# Substitutions in a nanobody against an Spx/MgsR family protein

The target is a bacterial Spx/MgsR family RNA polymerase-binding regulatory protein.

Target sequence: MALTVYGIPTCGTCKKACQWLDSHGIAYSFVNTKLNPPNRETIADWVNTLGAKPMRNTSGQSYRALGDEKKTWTDDQWIDAFAADAMLLKRPLWVKDSQAVLVGFRASDDELKVALG

Starting nanobody, numbered sequentially along the chain: QVQLQESGGGLVQAGGSLRLSCVASGRTESINQRVWFRQAPGKERKFVAAIGKGSGFYAESVKGRFTISRDNAKNTVHLQMNSLKPEDTAVYYCHSFDSEKMREYWGKGTQVTVSS

Predicted complex (target, then binder):
Amino acid sequence: MALTVYGIPTCGTCKKACQWLDSHGIAYSFVNTKLNPPNRETIADWVNTLGAKPMRNTSGQSYRALGDEKKTWTDDQWIDAFAADAMLLKRPLWVKDSQAVLVGFRASDDELKVALG
Amino acid sequence: QVQLQESGGGLVQAGGSLRLSCVASGRTESINQRVWFRQAPGKERKFVAAIGKGSGFYAESVKGRFTISRDNAKNTVHLQMNSLKPEDTAVYYCHSFDSEKMREYWGKGTQVTVSS
Repeated sequence: MALTVYGIPTCGTCKKACQWLDSHGIAYSFVNTKLNPPNRETIADWVNTLGAKPMRNTSGQSYRALGDEKKTWTDDQWIDAFAADAMLLKRPLWVKDSQAVLVGFRASDDELKVALG
Repeated sequence: QVQLQESGGGLVQAGGSLRLSCVASGRTESINQRVWFRQAPGKERKFVAAIGKGSGFYAESVKGRFTISRDNAKNTVHLQMNSLKPEDTAVYYCHSFDSEKMREYWGKGTQVTVSS
């Protein structure tokens, strides 16, 4: 099992996720999406697997700045938006064996155990 | 505060073997894992193998051919690469992440070239 966590170092949820992995002895790699934003092809693969809706960081300033046009955007338009501004991506995003499996982190680990299982 | 240094790269014919090493120095108390990545020319950097406190993990493309191991006395992680293929040609990077400080550490990389 090859596990990658995409996020940013200043994200509290990302820190909690990485510390959860450490406490469980689970090996992972961390990719800083602010410094190394994923390319459009990678984002398209994620959106095709997860859908754009769960991937949206709807609580951030970048999302609010998009205006009402975003309400009618297709997944392709969301792929373009994510590629232009990685801060629109909800984090952490979990990739297992090269496939996106989950977005976010909750203190209960039922969803995470299933996704990593 | 943590420095990672790779060694052991080189040129080898297909079917051959190489052993990479990654030595960690500095304040290593809160780094619990080591990861190998590789980057072929013109391609994205890709995961190869990782080792934590007990178990190692491998990319599907290297399972059964590569073995990651740890020498705690020397703060060193090794990647034994057997049955090498031309598609294994890449710069191999050692990586660690400190989740308490939220800091990444990268080595400079070591070139592995597998000729057909």

Every structure and binding outcome here is a computed prediction, with nothing measured.

## Trial 1

With Q33->N + F57->D, predicted binding is much stronger, and this variant becomes the parent sequence. In CDR1, the shorter N33 keeps the hydrogen bond to the target's Y28 backbone. In CDR2, D57 gives up phenylalanine's packing against target M1 and A27, while binder K53 gains a backbone hydrogen bond with target G25. Smaller side chains may let CDR2 settle closer, though neither substitution is tested alone.

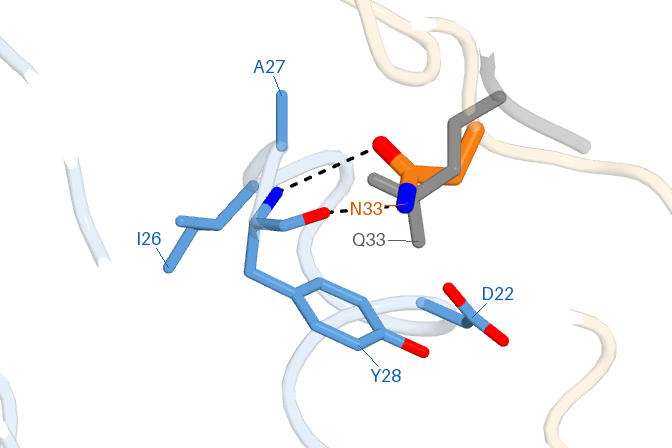
Q33->N beside target D22, A27 and Y28, with the old side chain gray, the new one orange and target residues blue. In every panel, a dashed line is a polar contact in that particular model; the discussion ignores those that don't recur across predictions.

## Trial 2

N32->H + N33->V, both in CDR1, greatly reduces predicted binding. H32 rests against target D22 as asparagine did. V33 contacts target A27 and Y28, but its nonpolar side chain cannot hydrogen-bond to the Y28 backbone, which is a plausible cause of the drop.

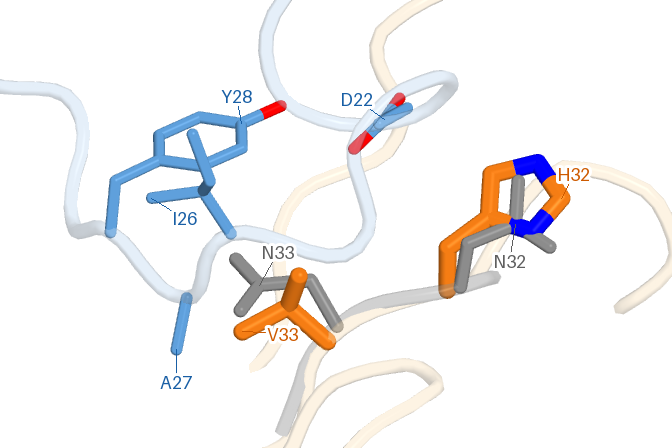
N32->H + N33->V near target D22, A27 and Y28.

## Trial 3

N33->D + K53->R + E100->I underperforms in silico by a wide margin. D33 loses the bond to target Y28, perhaps because aspartate lacks asparagine's side-chain donor. R53 bonds to the target backbone at D22 instead of G25, and I100 in CDR3 loses the backbone bond to target K15. With every CDR disturbed, the cost may be shared.

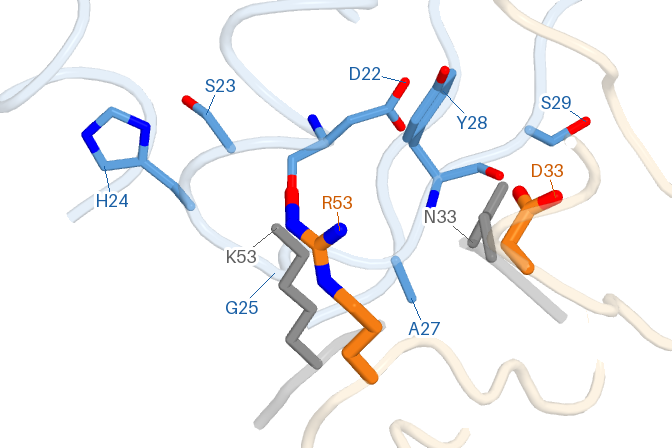
N33->D + K53->R with target D22, G25 and Y28.

## Trial 4

The CDR3 pair S99->L + E100->Y makes predicted binding much weaker. In the parent sequence, S99 sits against target C18 and Q19 and hydrogen-bonds to D22, while binder E100 bonds through its backbone to target K15. The variant cannot be placed reliably. Leucine lacks serine's hydroxyl, and both new residues may crowd the target helix.

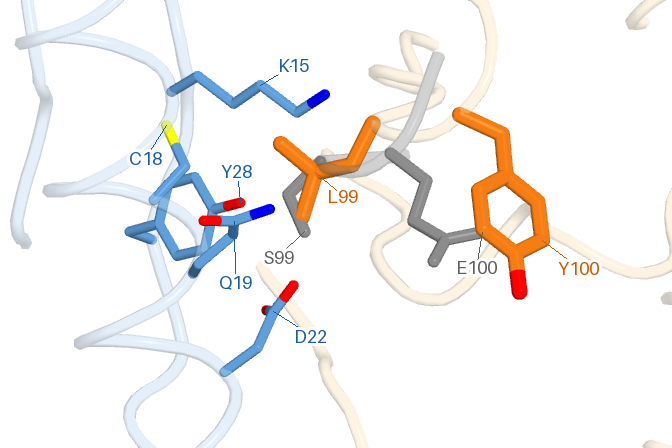
S99->L + E100->Y alongside target K15, C18, Q19 and D22.

## Trial 5

For G52->K + K53->R + F97->V + S99->D, predicted binding is sharply reduced. No dependable binding geometry emerges, so only the old contacts offer clues. D99 would put a negative charge beside target D22, and V97 would shrink a CDR3 side chain that covers target C18, Y28 and F30. K52 would also add bulk where CDR2 passes target G25.

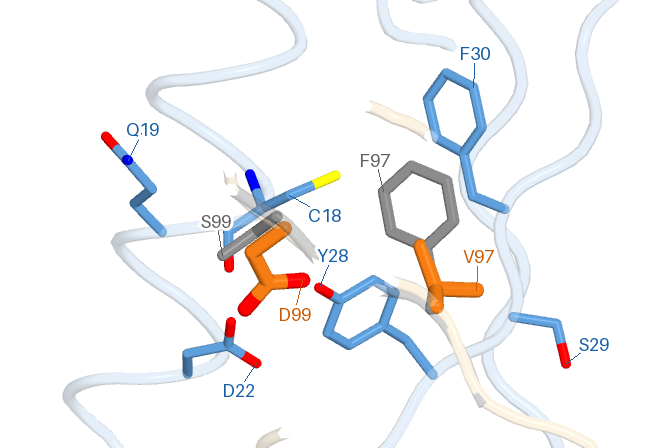
F97->V + S99->D laid onto the parent's pose, near target C18, D22, Y28 and F30.

## Trial 6

K53->R + D57->E + S99->F heavily underperforms in silico, and its position on the target is uncertain. The CDR2 substitutions preserve charge, whereas F99 replaces a small hydrogen-bond partner for target D22 with a large ring. That makes F99 a natural suspect, although R53 also appears in the losses of trials 3 and 5.

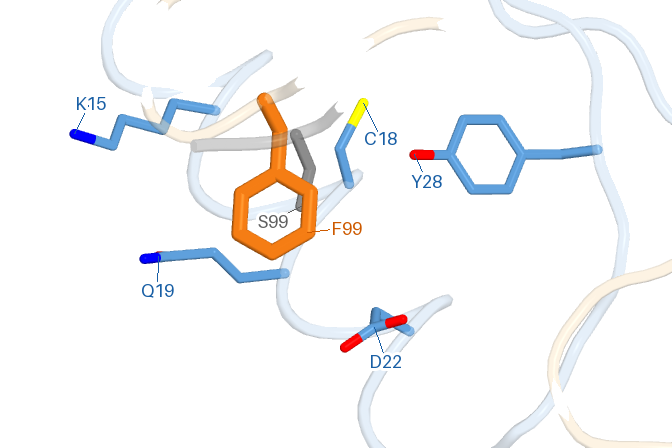
S99->F beside target C18, Q19 and D22.

## Trial 7

Predicted binding is far weaker after G52->F + K53->D in CDR2. Where glycine only grazed the surface, F52 lies against target D22, G25, I26 and A27. However, D53 loses steady contact, including the backbone bond with target G25. The ring may prop the loop away, or aspartate may be unwelcome near target D22.

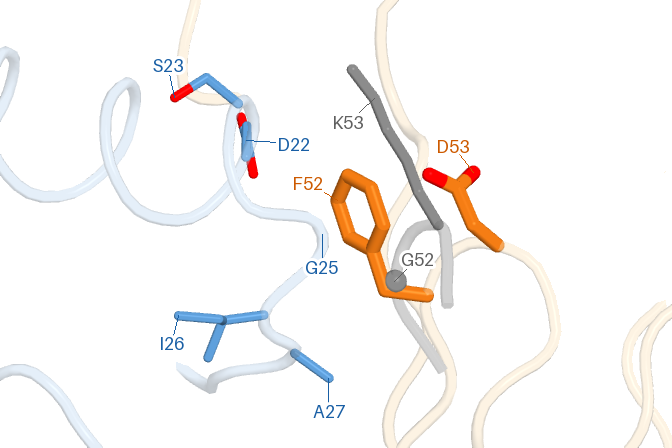
G52->F + K53->D next to target D22, G25, I26 and A27.

## Trial 8

N32->K + S55->T + F97->L improves predicted binding and is carried forward as the parent sequence. K32 stays against target D22, now with a complementary charge, and T55 in CDR2 brushes target A27. L97 keeps target C18 and F30 but releases Y28. Binder F47, D57 and M102 gain packing with target S29, A27 and C18 respectively, suggesting a better overall fit that no single substitution can claim.

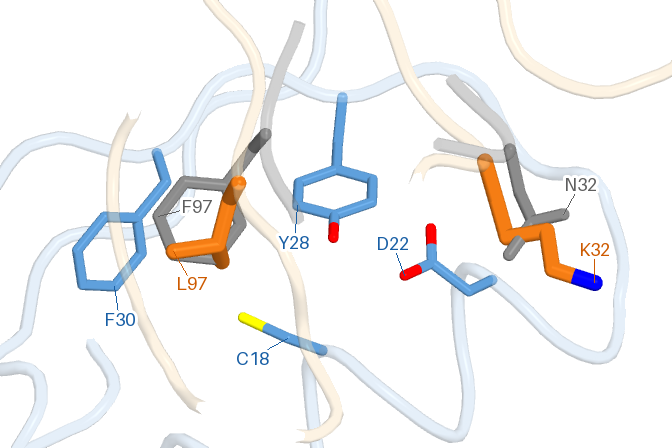
N32->K + F97->L with target C18, D22, Y28 and F30.

## Trial 9

With N33->L + D57->F + M102->L + E104->N, predicted binding is greatly reduced, and the modelled complex is unreliable. L33 cannot supply the side-chain bond to target Y28. In the parent's CDR3, M102 nestles among target P9, C14, K15, C18 and F30, and binder E104 also leans on that ring. Branched leucine may fit there less well than flexible methionine, but the effects are inseparable.

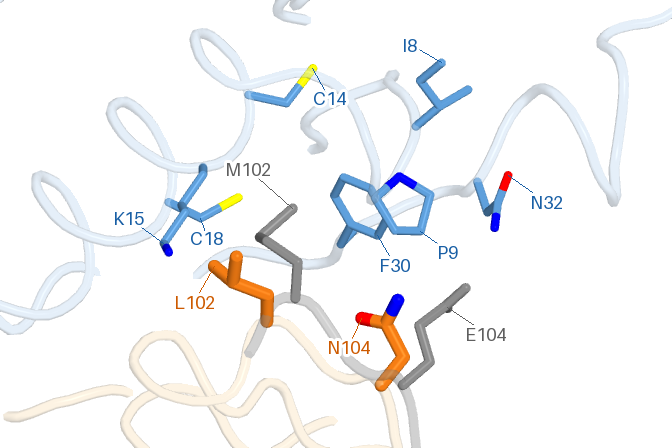
M102->L + E104->N superimposed on the parent's pose, near target P9, C14, C18 and F30.

## Trial 10

V35->M + I51->P + E104->Y gives much weaker predicted binding, with no trustworthy placement. In the parent sequence, V35 in CDR1 meets target S29 and binder E104 meets target F30, so larger residues may not fit. Binder I51 hardly reaches the target, but proline there removes a backbone NH and could distort the start of CDR2.

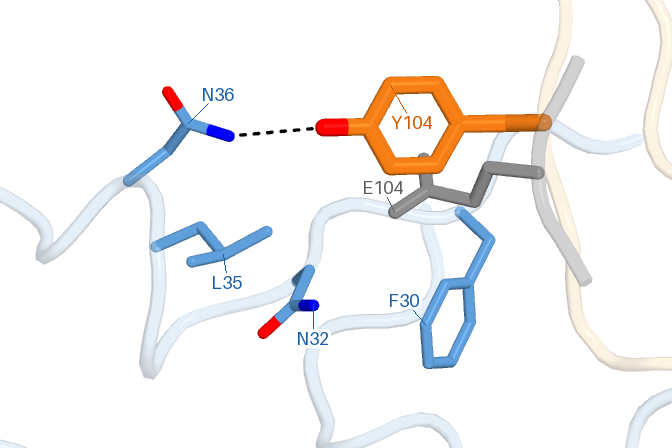
E104->Y near target F30, N32, L35 and N36.

## Trial 11

K32->R + G52->R + D57->L + L97->I leaves predicted binding essentially unchanged, so the parent sequence stays. R52 bonds to the target's D22 backbone, possibly offsetting the lost bond between binder K53 and target G25. R32 only skims target D22, L57 keeps aspartate's packing partners, and I97 trades target C18 for Y28. A large residue at binder position 52 is therefore tolerated in this combination.

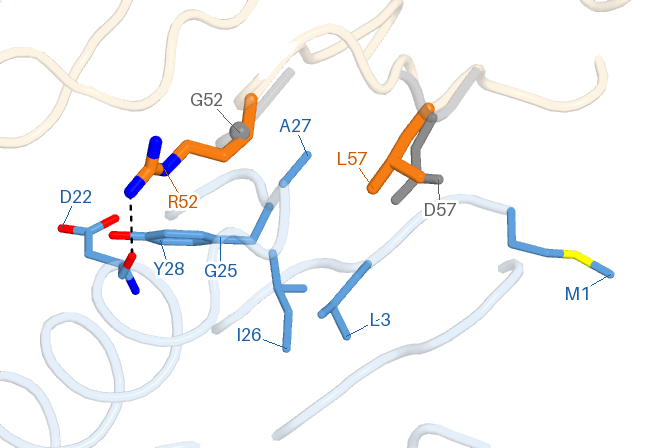
G52->R + D57->L with target M1, D22, G25 and A27.

## Trial 12

S30->N + K53->A + G54->R + G56->T outperforms the parent sequence in silico and replaces it. N30 in CDR1 stays off the target, and T56 only brushes it. In CDR2, A53 retains the backbone bond with target G25, so that bond does not need lysine. Binder R54 and T55 now also pair backbone to backbone with G25, while T55 and D57 bond to the target backbone at A27 and L3 respectively. Replacing flexible glycines may favor a loop shape that matches this surface.

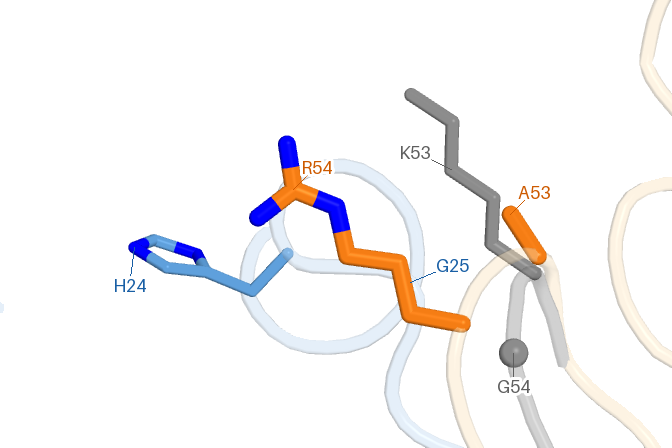
K53->A + G54->R beside target H24 and G25.

## Trial 13

Predicted binding is about the same with K101->I + R103->T, and the pair is not kept. Neither CDR3 position contacts the target consistently before or after, which probably explains why removing their positive charges matters so little.

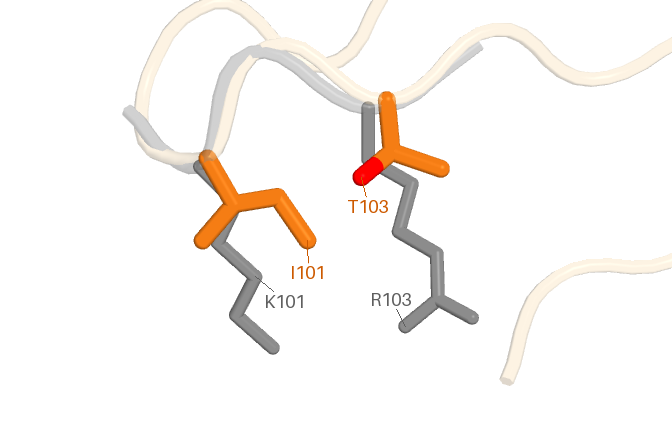
K101->I + R103->T, with no target residue close enough to draw.

## Trial 14

E29->S + E100->T + R103->T performs on a par with the parent sequence in silico and is not adopted. Binder positions 29, in CDR1, and 103 remain off the interface. T100 loses glutamate's hydrogen bond to target Q19 but keeps its own backbone bond to target K15, suggesting that the Q19 bond is dispensable.

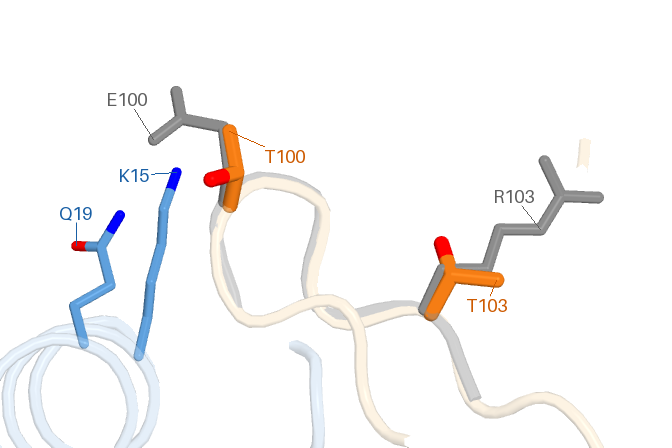
E100->T + R103->T with target K15 and Q19.

## Trial 15

After V35->I + D57->Q + L97->V + S99->I, predicted binding is much weaker. I35 still meets target S29, and Q57 adds a bond to the target's A27 backbone. In CDR3, however, I99 loses the bond to target D22, and binder V97 and M102 both lose target C18. Those losses along the helix seem to outweigh the extra CDR2 contact.

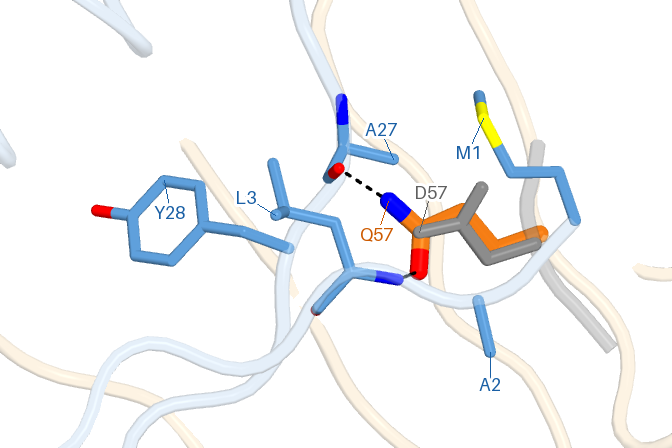
D57->Q among target M1, A2, L3 and A27.

## Trial 16

E100->T + R103->T leaves predicted binding effectively unchanged, and the parent sequence stands. As in trial 14, T100 holds target K15 through its backbone while releasing Q19, and binder T103 finds no regular partner. The earlier result therefore does not appear to depend on E29->S.

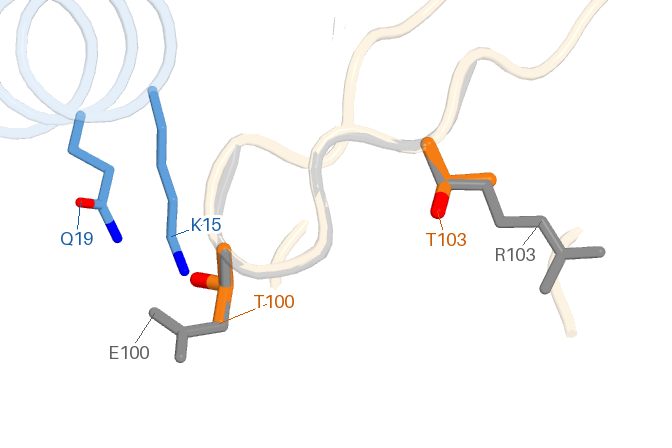
E100->T + R103->T shown with target K15 and Q19.

## Trial 17

G52->Y + T55->L + D57->L + E100->Q strongly underperforms in silico. Y52 bonds to the target's D22 backbone, but binder residues 53 to 55 all lose their backbone bonds with target G25. The new leucines also forfeit the bonds to target A27 and L3, while binder Q100 retains target K15. Disrupted CDR2 pairing is the likeliest explanation, and new bonds from framework E44 to target N39 and T42 do not rescue the design.

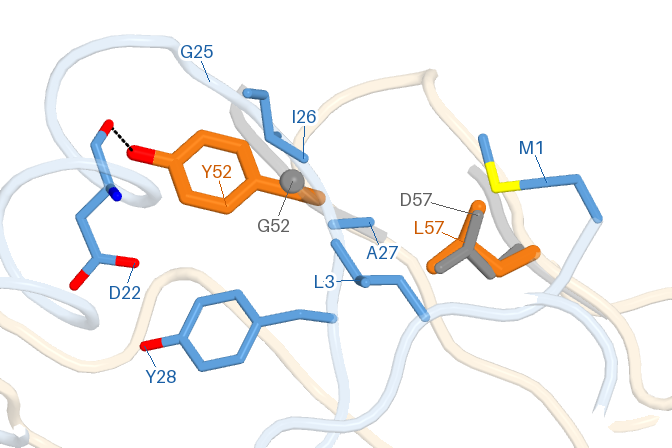
G52->Y + D57->L near target L3, D22, G25 and A27.

## Trial 18

With E29->S + E100->T, predicted binding is roughly level, so neither is carried forward. Binder S29 has no lasting target contact, and T100 again keeps the bond to target K15 without the one to Q19. Threonine is thus tolerated even with binder R103 left in place.

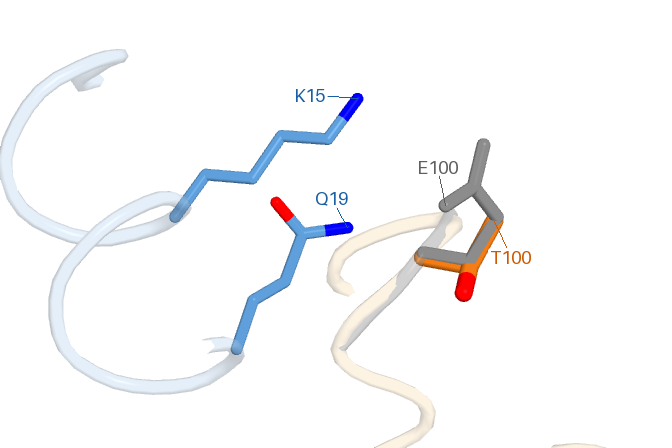
E100->T beside target K15 and Q19.

## Trial 19

R34->Y + E100->T + R103->T makes no appreciable difference to predicted binding, and the parent sequence is retained. Although its CDR1 neighbors N33 and V35 contact the target, position 34 does not engage it as arginine or tyrosine, perhaps because it points away. Binder T100 and T103 behave as before.

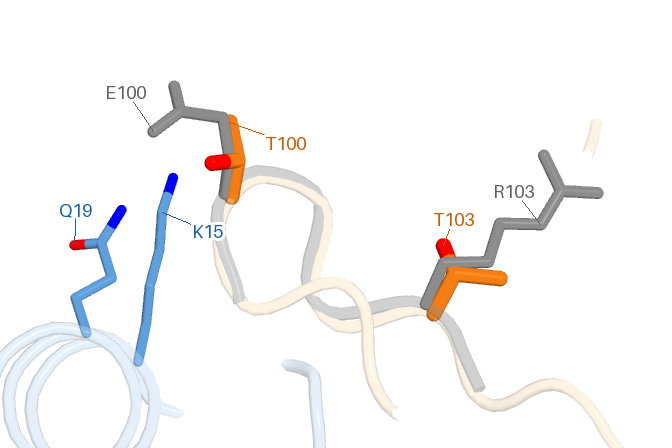
E100->T + R103->T in a view including target K15 and Q19.

## What the predictions favor

The best design comes from trial 12 and includes the substitutions from trials 1 and 8. Its modelled interface is confident, and its predicted binding is much stronger than that of the starting nanobody.

Final sequence: QVQLQESGGGLVQAGGSLRLSCVASGRTENIKNRVWFRQAPGKERKFVAAIGARTTDYAESVKGRFTISRDNAKNTVHLQMNSLKPEDTAVYYCHSLDSEKMREYWGKGTQVTVSS

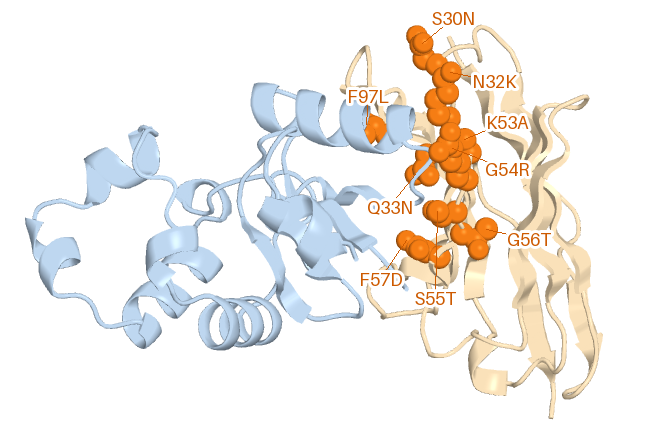
The final complex, with the target pale blue, the binder pale orange and side chains that differ from the start as orange spheres.

Because substitutions always come in groups, preferences at single positions are inferences. The predictions favor a CDR2 whose backbone at positions 53 to 55 pairs with target G25, supported by polar T55 and D57 bonding to the target backbone. Glycine is the safest choice at binder position 52: arginine is tolerated in one combination, but aromatic residues accompany lost pairing and large drops.

In CDR1, they favor the short amide of N33 against target Y28, with binder K32 beside target D22 and a compact V35 against target S29. Framework F47 adds packing with target A2 and S29. Every variant with a hydrophobic or acidic residue at binder position 33 fares much worse.

In CDR3, they favor hydrophobic L97 and flexible M102 over target C18 and F30, with the small hydroxyl of binder S99 bonding to target D22. They argue against valine at binder position 97 and bulky or acidic residues at 99. Position 100 seems to contribute mainly through its backbone and accepts threonine, while the substitutions tried at binder positions 29, 34, 101 and 103 bring no clear predicted gain or loss.